# Redesigning a minibinder for an AbiEii toxin

The target, the nucleotidyl transferase AbiEii toxin of an Actinomycetes type IV toxin-antitoxin system (possibly one domain): MQMPPLDDVRAVIEALEANGAVAAVGGSGLLAAIGVVDTIRDWDVTTEAADKVVVDALSSVGLPYRDAAMRDGVYATRQRFLVDAGDHEIDVLVDFSAHSPDGVVHFPTRVTRRWHGLPIADPEVWADAYRRMGRRERAELLDRWLAENVPVSAGHADDEVRQHWRGGARVSNRAT

The starting binder, 63 residues long: SFEDMSLAELKELVTKILNYFEAKAAALRRAGAAADDDDDDDDELIQRQYVEALKVYHRQQQQ

Predicted complex (target, then binder):
């Protein structure tokens, strides 16, 4: 397993939690935590706190960070901070979200396990996120892992019901 | 070109593509390791079309 040092991502998560925010590691960190990849280059952390809470937390860590919000394309995440950890980056995604035909879909920060002391996000949520953001290969890695580790009812003809449920994702009424 | 499509046409297109990929994910989850839907060149092209069409749809909704 190749991964960045844990000290800085732990400090970011601890600062968010100390300020009352729930945080979870997604992206490659999630994929590594469940054993479907063997390399993490940077950390992705999601949270759902107000921007001031996140800024206060990041300021307390003492690492440089910048506003890196992306408001173009399929990306609808409310705020994004990029923390400079020297040899890697920590991407802090506030209200991680994507555009959809029916409005903005929010991907909830939901801790499903611990790995190296890190709170790890929900693989079902991230499979949906990767699919909606055009990361088909990453979505398929998670879907294969879910098929092997999270059983579903065989022979049930309810794809329509599962589409409405959307694996834990929530659809807002309006974009913007 | 997606820029020449109406909002209703764009919405229908992106919804169809999303449903296609969601149905493939559901089938994979139902069949387990026996399903093989990777390496389809058409699916890679369709995914790029989804992302582009959704960008145009969102932009046109906002004016």
């Amino acid at each position: 397993m190749q991964m960045p040092p844990l000290d800085d991502v732990r400090a970011v998560i601890e600062a968010l939690e100390a300020n009352g925010a729930v945080a979870a590691v997604g992206g490659s960190g999630l994929l590594a935590a469940i054993g479907v990849v063997d390399t993490i280059r940077d950390w992705d952390v999601t949270t759902e706190a107000a921007d001031k809470v996140v800024v206060d937390a990041l300021s307390s860590v003492g690492l440089p960070y910048r506003d890196a919000a992306m408001r173009d394309g399929v990306y609808a995440t409310r705020q994004r901070f990029l923390v400079d950890a020297g040899d890697h980056e920590i991407d802090v995604l506030v209200d991680f979200s994507a555009h959809s035909p029916d409005g903005v879909v929010h991907f909830p920060t939901r801790v499903t396990r611990r790995w190296h002391g890190l709170p790890i996000a929900d693989p079902e949520v991230w499979a949906d996120a990767y699919r909606r953001m055009g990361r088909r290969e990453r979505a398929e890695l998670l879907d294969r892992w879910l098929a092997e580790n999270v059983p579903v009812s065989a022979g049930h003809a309810d794809d329509e019901v599962r589409q409405h449920w959307r694996g834990g994702a929530r659809v807002s009424n309006r974009a913007t | 070109s997606f820029e020449d499509m109406s909002l209703a046409e764009l919405k229908e297109l992106v919804t169809k593509i999303l449903n296609y990929f969601e149905a493939k994910a559901a089938a994979l989850r139902r069949a387990g390791a026996a399903a093989d839907d990777d390496d389809d060149d058409d699916d890679e092209l369709i995914q790029r079309q989804y992302v582009e069409a959704l960008k145009v749809y969102h932009r046109q909704q906002q004016q």

The binder's first and third helices face a target site that includes loop residues G73, V74 and S100 to D102, strand residue H99, and a charged, largely helical stretch from E124 to L146. Every structure and outcome here is a computer prediction of the interface, with nothing measured in a laboratory.

Substitutions are always in the binder. Each mutant is made from, and compared with, the best design so far, called the template.

## Mutant 1

Problem: What does E22->R do in helix 1?

Solution: The modelled interface holds level, and the template stays. E22 forms a salt bridge with target R132 but lies near acidic D128, while arginine sits beside the like charge of R132. Neither charge appears ideal between these opposite neighbours.

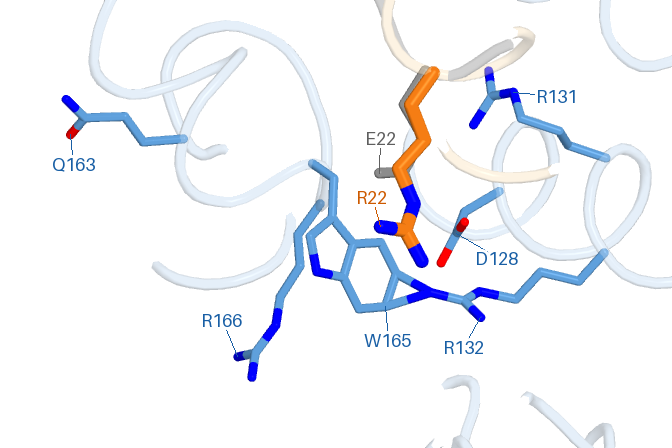
E22->R near target D128, R131 and R132, with the old side chain gray, the new one orange and target residues blue. These views use one predicted model apiece and draw its polar contacts as dashes; the text counts only contacts that most of the models share.

## Mutant 2

Problem: How does K16->E, also in helix 1, fare?

Solution: It scores above the template and replaces it. Neither side chain touches the target steadily, so contacts do not explain the gain.

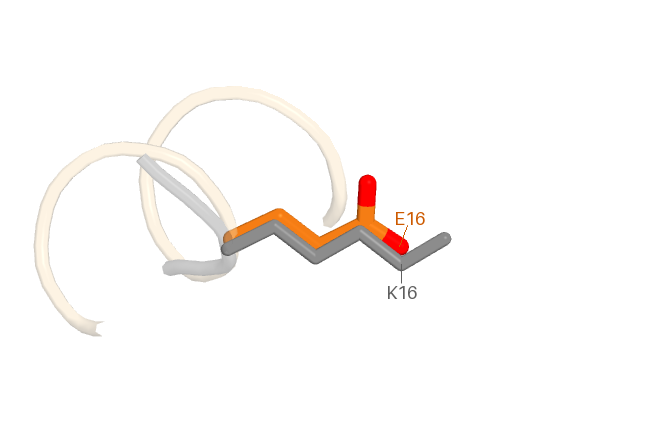
K16->E, with no target residue close enough to draw.

## Mutant 3

Problem: Does I46->L in helix 3 matter?

Solution: The modelled interface improves, and L46 is carried forward. Neither residue makes a lasting target contact, but binder E44 gains a salt bridge to target R136. Leucine suits helices better than isoleucine, so the benefit may be indirect.

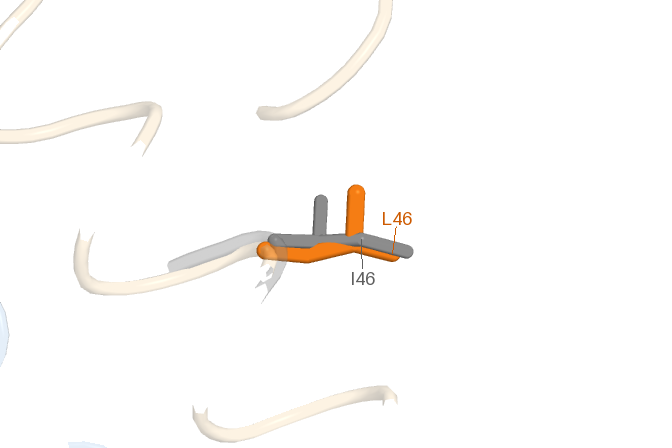
I46->L, with no target residue in drawing range.

## Mutant 4

Problem: What follows from T15->S, A33->P and H58->V, one in each helix?

Solution: This mutant scores above the template and takes its place. S15 rests on target P101, which threonine only grazed, and P33 brushes E148. V58 keeps histidine's packing against target H99 but loses its hydrogen bond there and its contact with G73. The credit cannot be divided among the three.

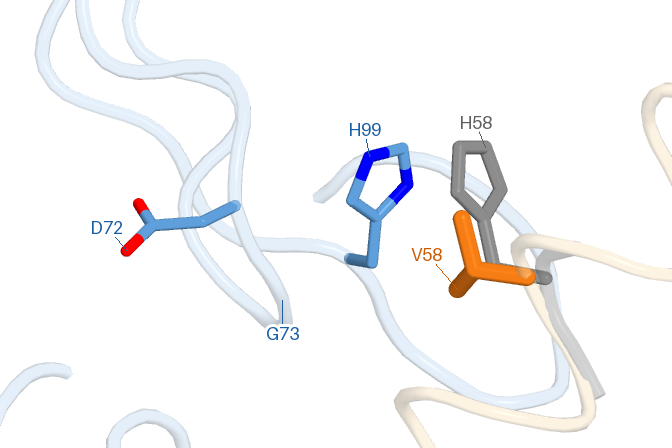
H58->V beside target D72, G73 and H99.

## Mutant 5

Problem: What about P33->D in helix 2?

Solution: The modelled interface is essentially unchanged, so proline stays. Aspartate loses the faint contact with target E148, which suggests that contact contributes little.

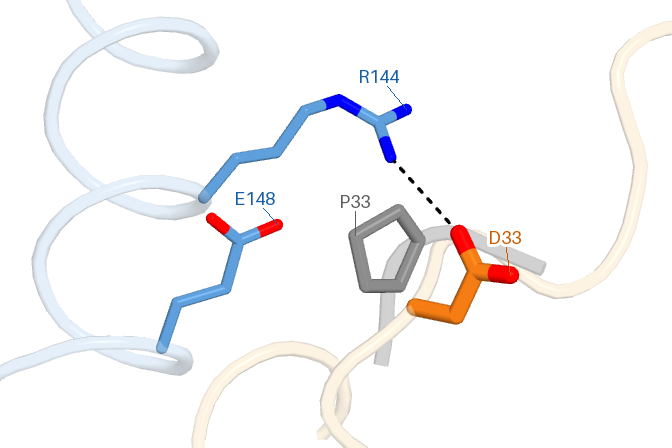
P33->D near target R144 and E148.

## Mutant 6

Problem: How does helix 1 respond to S15->I, E22->P and R29->A?

Solution: The modelled interface deteriorates sharply, with no reliable placement of the binder, and the template stands. In the template, S15 lies against target P101, E22 pairs with R132, and R29 pairs with E124 while lying along L146, A147 and V152. Alanine cannot match that reach, and a mid-helix proline may distort the backbone, but neither is tested alone.

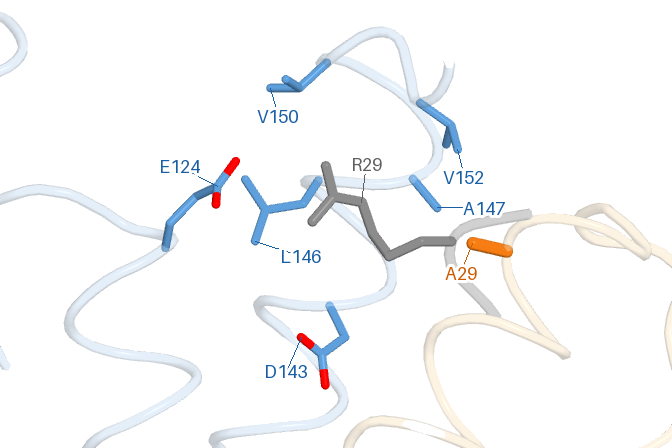
R29->A, overlaid on the template's pose, near target E124, L146, A147 and V152.

## Mutant 7

Problem: What is the effect of L28->I in helix 1?

Solution: It scores about even with the template and is not adopted. Both isomers pack against target D143 and R144, so either shape seems to fit. Elsewhere, binder E44 comes near the like charge of target E137.

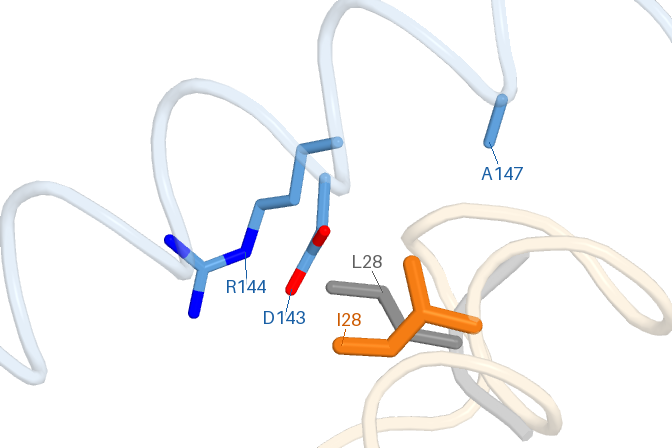
L28->I beside target D143, R144 and A147.

## Mutant 8

Problem: What happens with L18->M in helix 1 and Q47->F, L54->I and K55->R in helix 3?

Solution: The mutant scores far below the template and is dropped. M18 trades target P101 for R131, F47 cannot make glutamine's hydrogen bond to the G134 backbone, and I54 loses H99. R55 still touches G73. Binder K11 also loses its salt bridge to target D102, and binder F21 leaves R136. These scattered losses may add up.

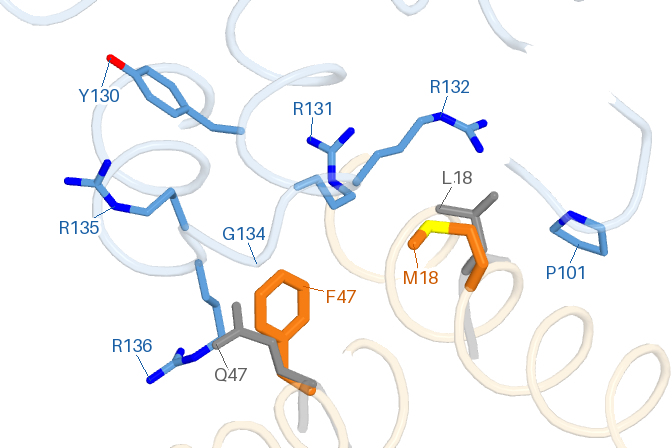
Q47->F and L18->M near target P101, R131, R132, G134 and R136.

## Mutant 9

Problem: Does D38->E, in the loop before helix 3, change anything?

Solution: No clear difference emerges, and D38 remains. The charge is conserved, and neither residue settles against the target.

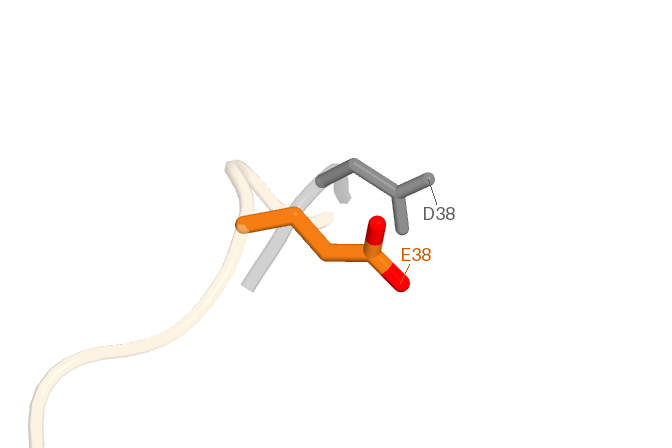
D38->E, with no target residue near enough to show.

## Mutant 10

Problem: How do L18->E and R30->E in helix 1 combine with D40->I in helix 3?

Solution: The modelled interface deteriorates severely, leaving the binder's position uncertain, so the template is kept. L18 packs against target P101 and R132, where a partly buried charge could be costly. R30 only skims V152. Isoleucine cannot keep D40's salt bridge to target R136, although it removes a like charge near E140.

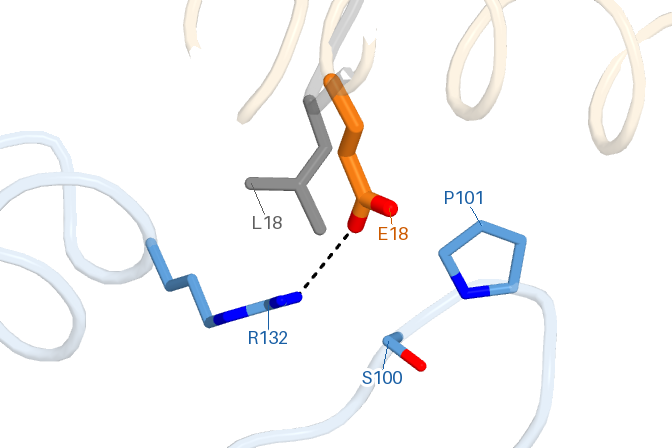
L18->E near target S100, P101 and R132.

## Mutant 11

Problem: What comes of K11->R and F21->Y in helix 1, with D40->I and E44->R in helix 3?

Solution: The result scores far below the template, has no trustworthy binding arrangement, and is discarded. K11 touches target P101 and pairs with D102, while F21 lies against R131 and R136. Replacing D40 and E44 removes two acids near target R136 and adds a positive charge, plausibly causing repulsion, though any of the four could contribute.

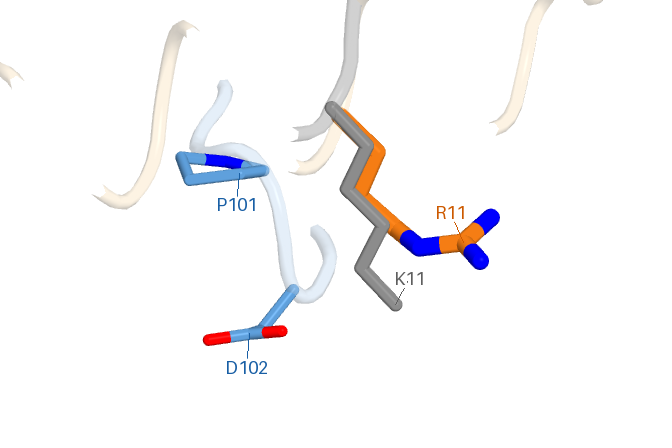
K11->R, superposed on the template's pose, by target P101 and D102.

## Mutant 12

Problem: What do F21->Y and L28->H in helix 1 do alongside E44->K and Y57->I in helix 3?

Solution: The modelled interface deteriorates drastically and cannot be placed with confidence, so the template survives. Histidine brings polarity where L28 packs on target D143 and R144, and isoleucine cannot make Y57's hydrogen bond to the P101 backbone. Tyrosine at 21 and a base at 44, both near target R136, recur from mutant 11, making them suspects without proving either harmful.

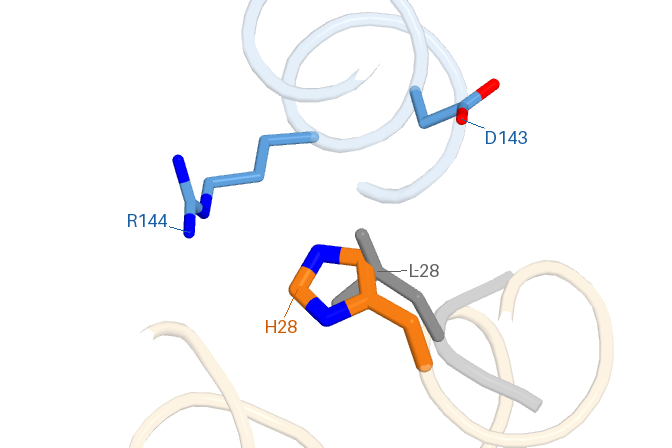
L28->H, set onto the template's pose, by target D143 and R144.

## Mutant 13

Problem: How do L28->I, R30->Y and A31->L in helix 1 fare with D36->G in helix 2?

Solution: The modelled interface improves, and all four enter the template. Y30 packs against target V152, D158 and V161, where arginine barely reached V152. L31 meets V161 and R162, where alanine had no steady partner. G36 makes a backbone hydrogen bond to R144, which aspartate only grazed. Binder Y20 and A23 also gain contact with target W165, and Y20 with R170.

I28 keeps its contacts and is neutral alone in mutant 7, so the gain probably comes from the other three, perhaps through the broader hydrophobic surface.

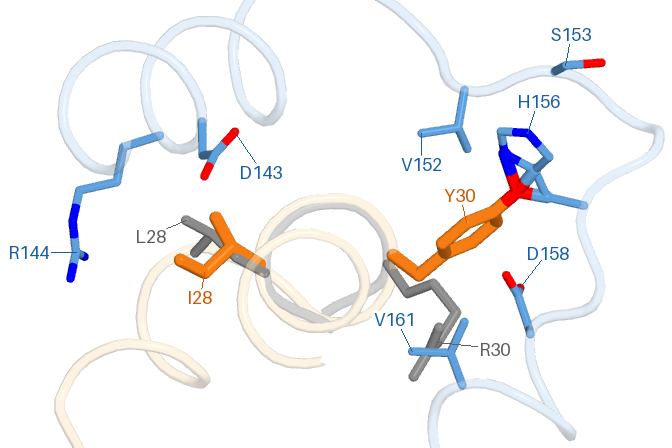
R30->Y and L28->I near target D143, R144, V152, D158 and V161, with the old binder laid onto the new pose.

## Mutant 14

Problem: What does D40->T do in helix 3?

Solution: It scores on a par with the template, which keeps D40. Threonine gives up the salt bridge to target R136, barely reaching it, but also escapes the like charge of E140. The effects may cancel, so losing this bridge is unlikely to explain mutants 10 and 11 by itself.

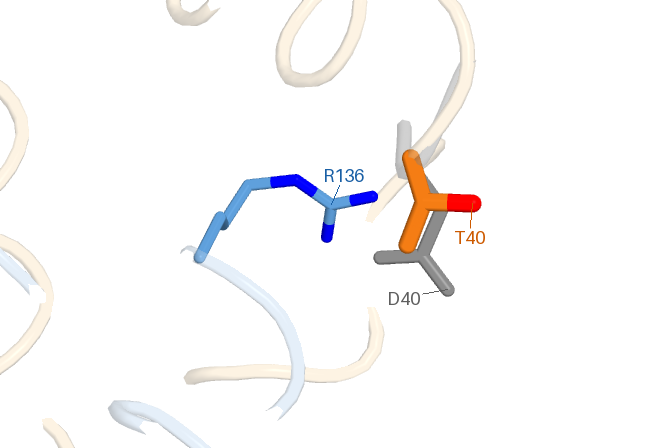
D40->T beside target R136.

## Mutant 15

Problem: What results from K24->F and Y30->L in helix 1, plus V58->S in helix 3?

Solution: The modelled interface deteriorates greatly, with no dependable docking, and the mutant is set aside. Phenylalanine cannot keep K24's salt bridge to target E140, though K24 also lies by W165 and the like charge of R136. Leucine may cover less of V152, D158 and V161 than Y30 does, and serine offers H99 less nonpolar surface than V58. Their separate effects are unknown.

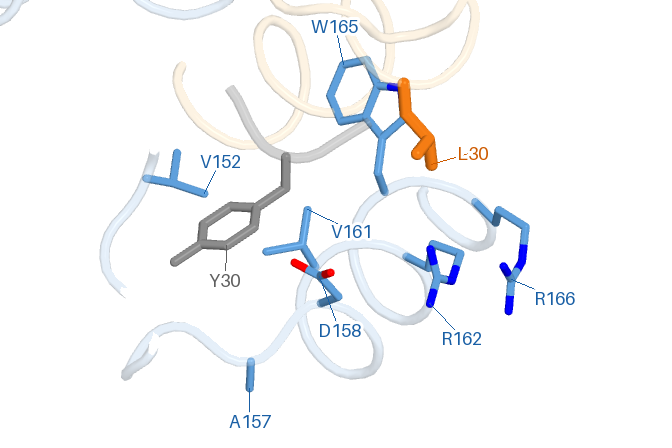
Y30->L, placed on the template's pose, near target V152, D158, V161 and W165.

## Mutant 16

Problem: How do V14->I, R29->A and Y30->R in helix 1 fare with K55->R in helix 3?

Solution: This mutant scores below the template and is not kept. A29 loses the salt bridge to target E124, the hydrogen bond to the V150 backbone and most of its packing, while R30 finds no steady partner. I14 and R55 still touch P101 and G73, respectively. The binder shifts: its Q47 gains a hydrogen bond to the G134 backbone, but S15 and L18 leave P101, and Y20 leaves R170. The losses at 29 and 30 are the likeliest cause.

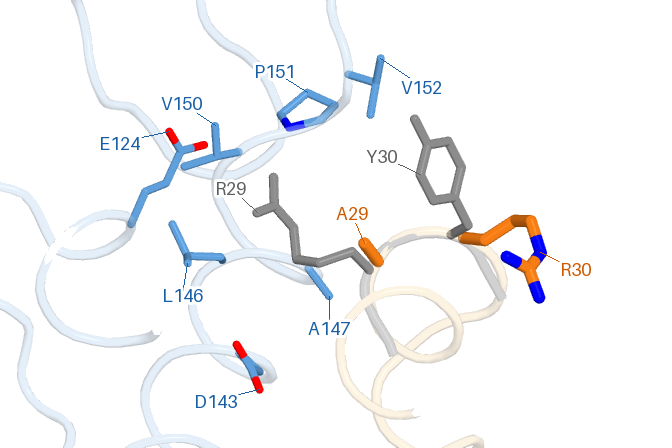
R29->A and Y30->R near target E124, L146, A147, V150 and V152.

## The resulting design

The best design is mutant 13: SFEDMSLAELKELVSEILNYFEAKAAAIRYLGPAAGDDDDDDDELLQRQYVEALKVYVRQQQQ

It carries T15->S, K16->E, L28->I, R30->Y, A31->L, A33->P, D36->G, I46->L and H58->V. Its modelled interface is confident and scores far above the start.

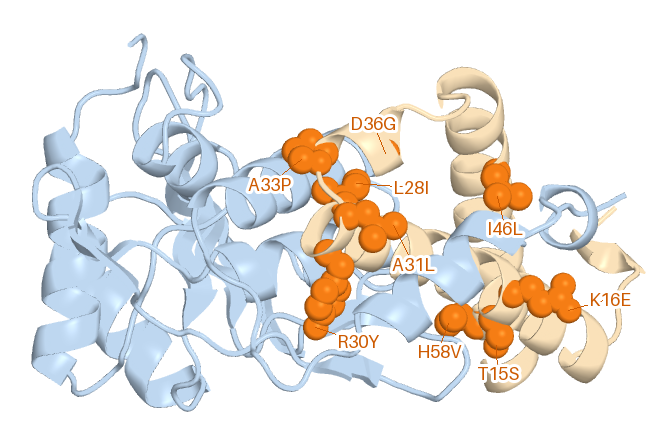
The final complex, with the target pale blue, the binder pale orange and side chains that differ from the start as orange spheres.

## What this target wants

The predictions favor a mostly nonpolar face along helix 1, though much of the evidence comes from combined substitutions. Binder V14, S15 and L18 cover target P101, F21 lies on R131 and R136, and leucine or isoleucine at 28 meets D143 and R144. Bulky Y30 and L31 extend this face to target V161, and Y20 adds W165. In helix 3, L54, Y57 and V58 pack around target V74 and H99 to P101, with Y57 also donating a hydrogen bond.

The favored designs keep basic side chains at binder 11, 24 and 29, opposite target D102, E140 and E124, and an acid at 44, near R136. The individual substitutions at 22, 33, 38 and 40 make little predicted difference.

The predictions argue against combinations that shorten R29, replace Y30, put proline in the middle of helix 1, bring charge or polarity to 18, 21 or 28, or place a base at 44.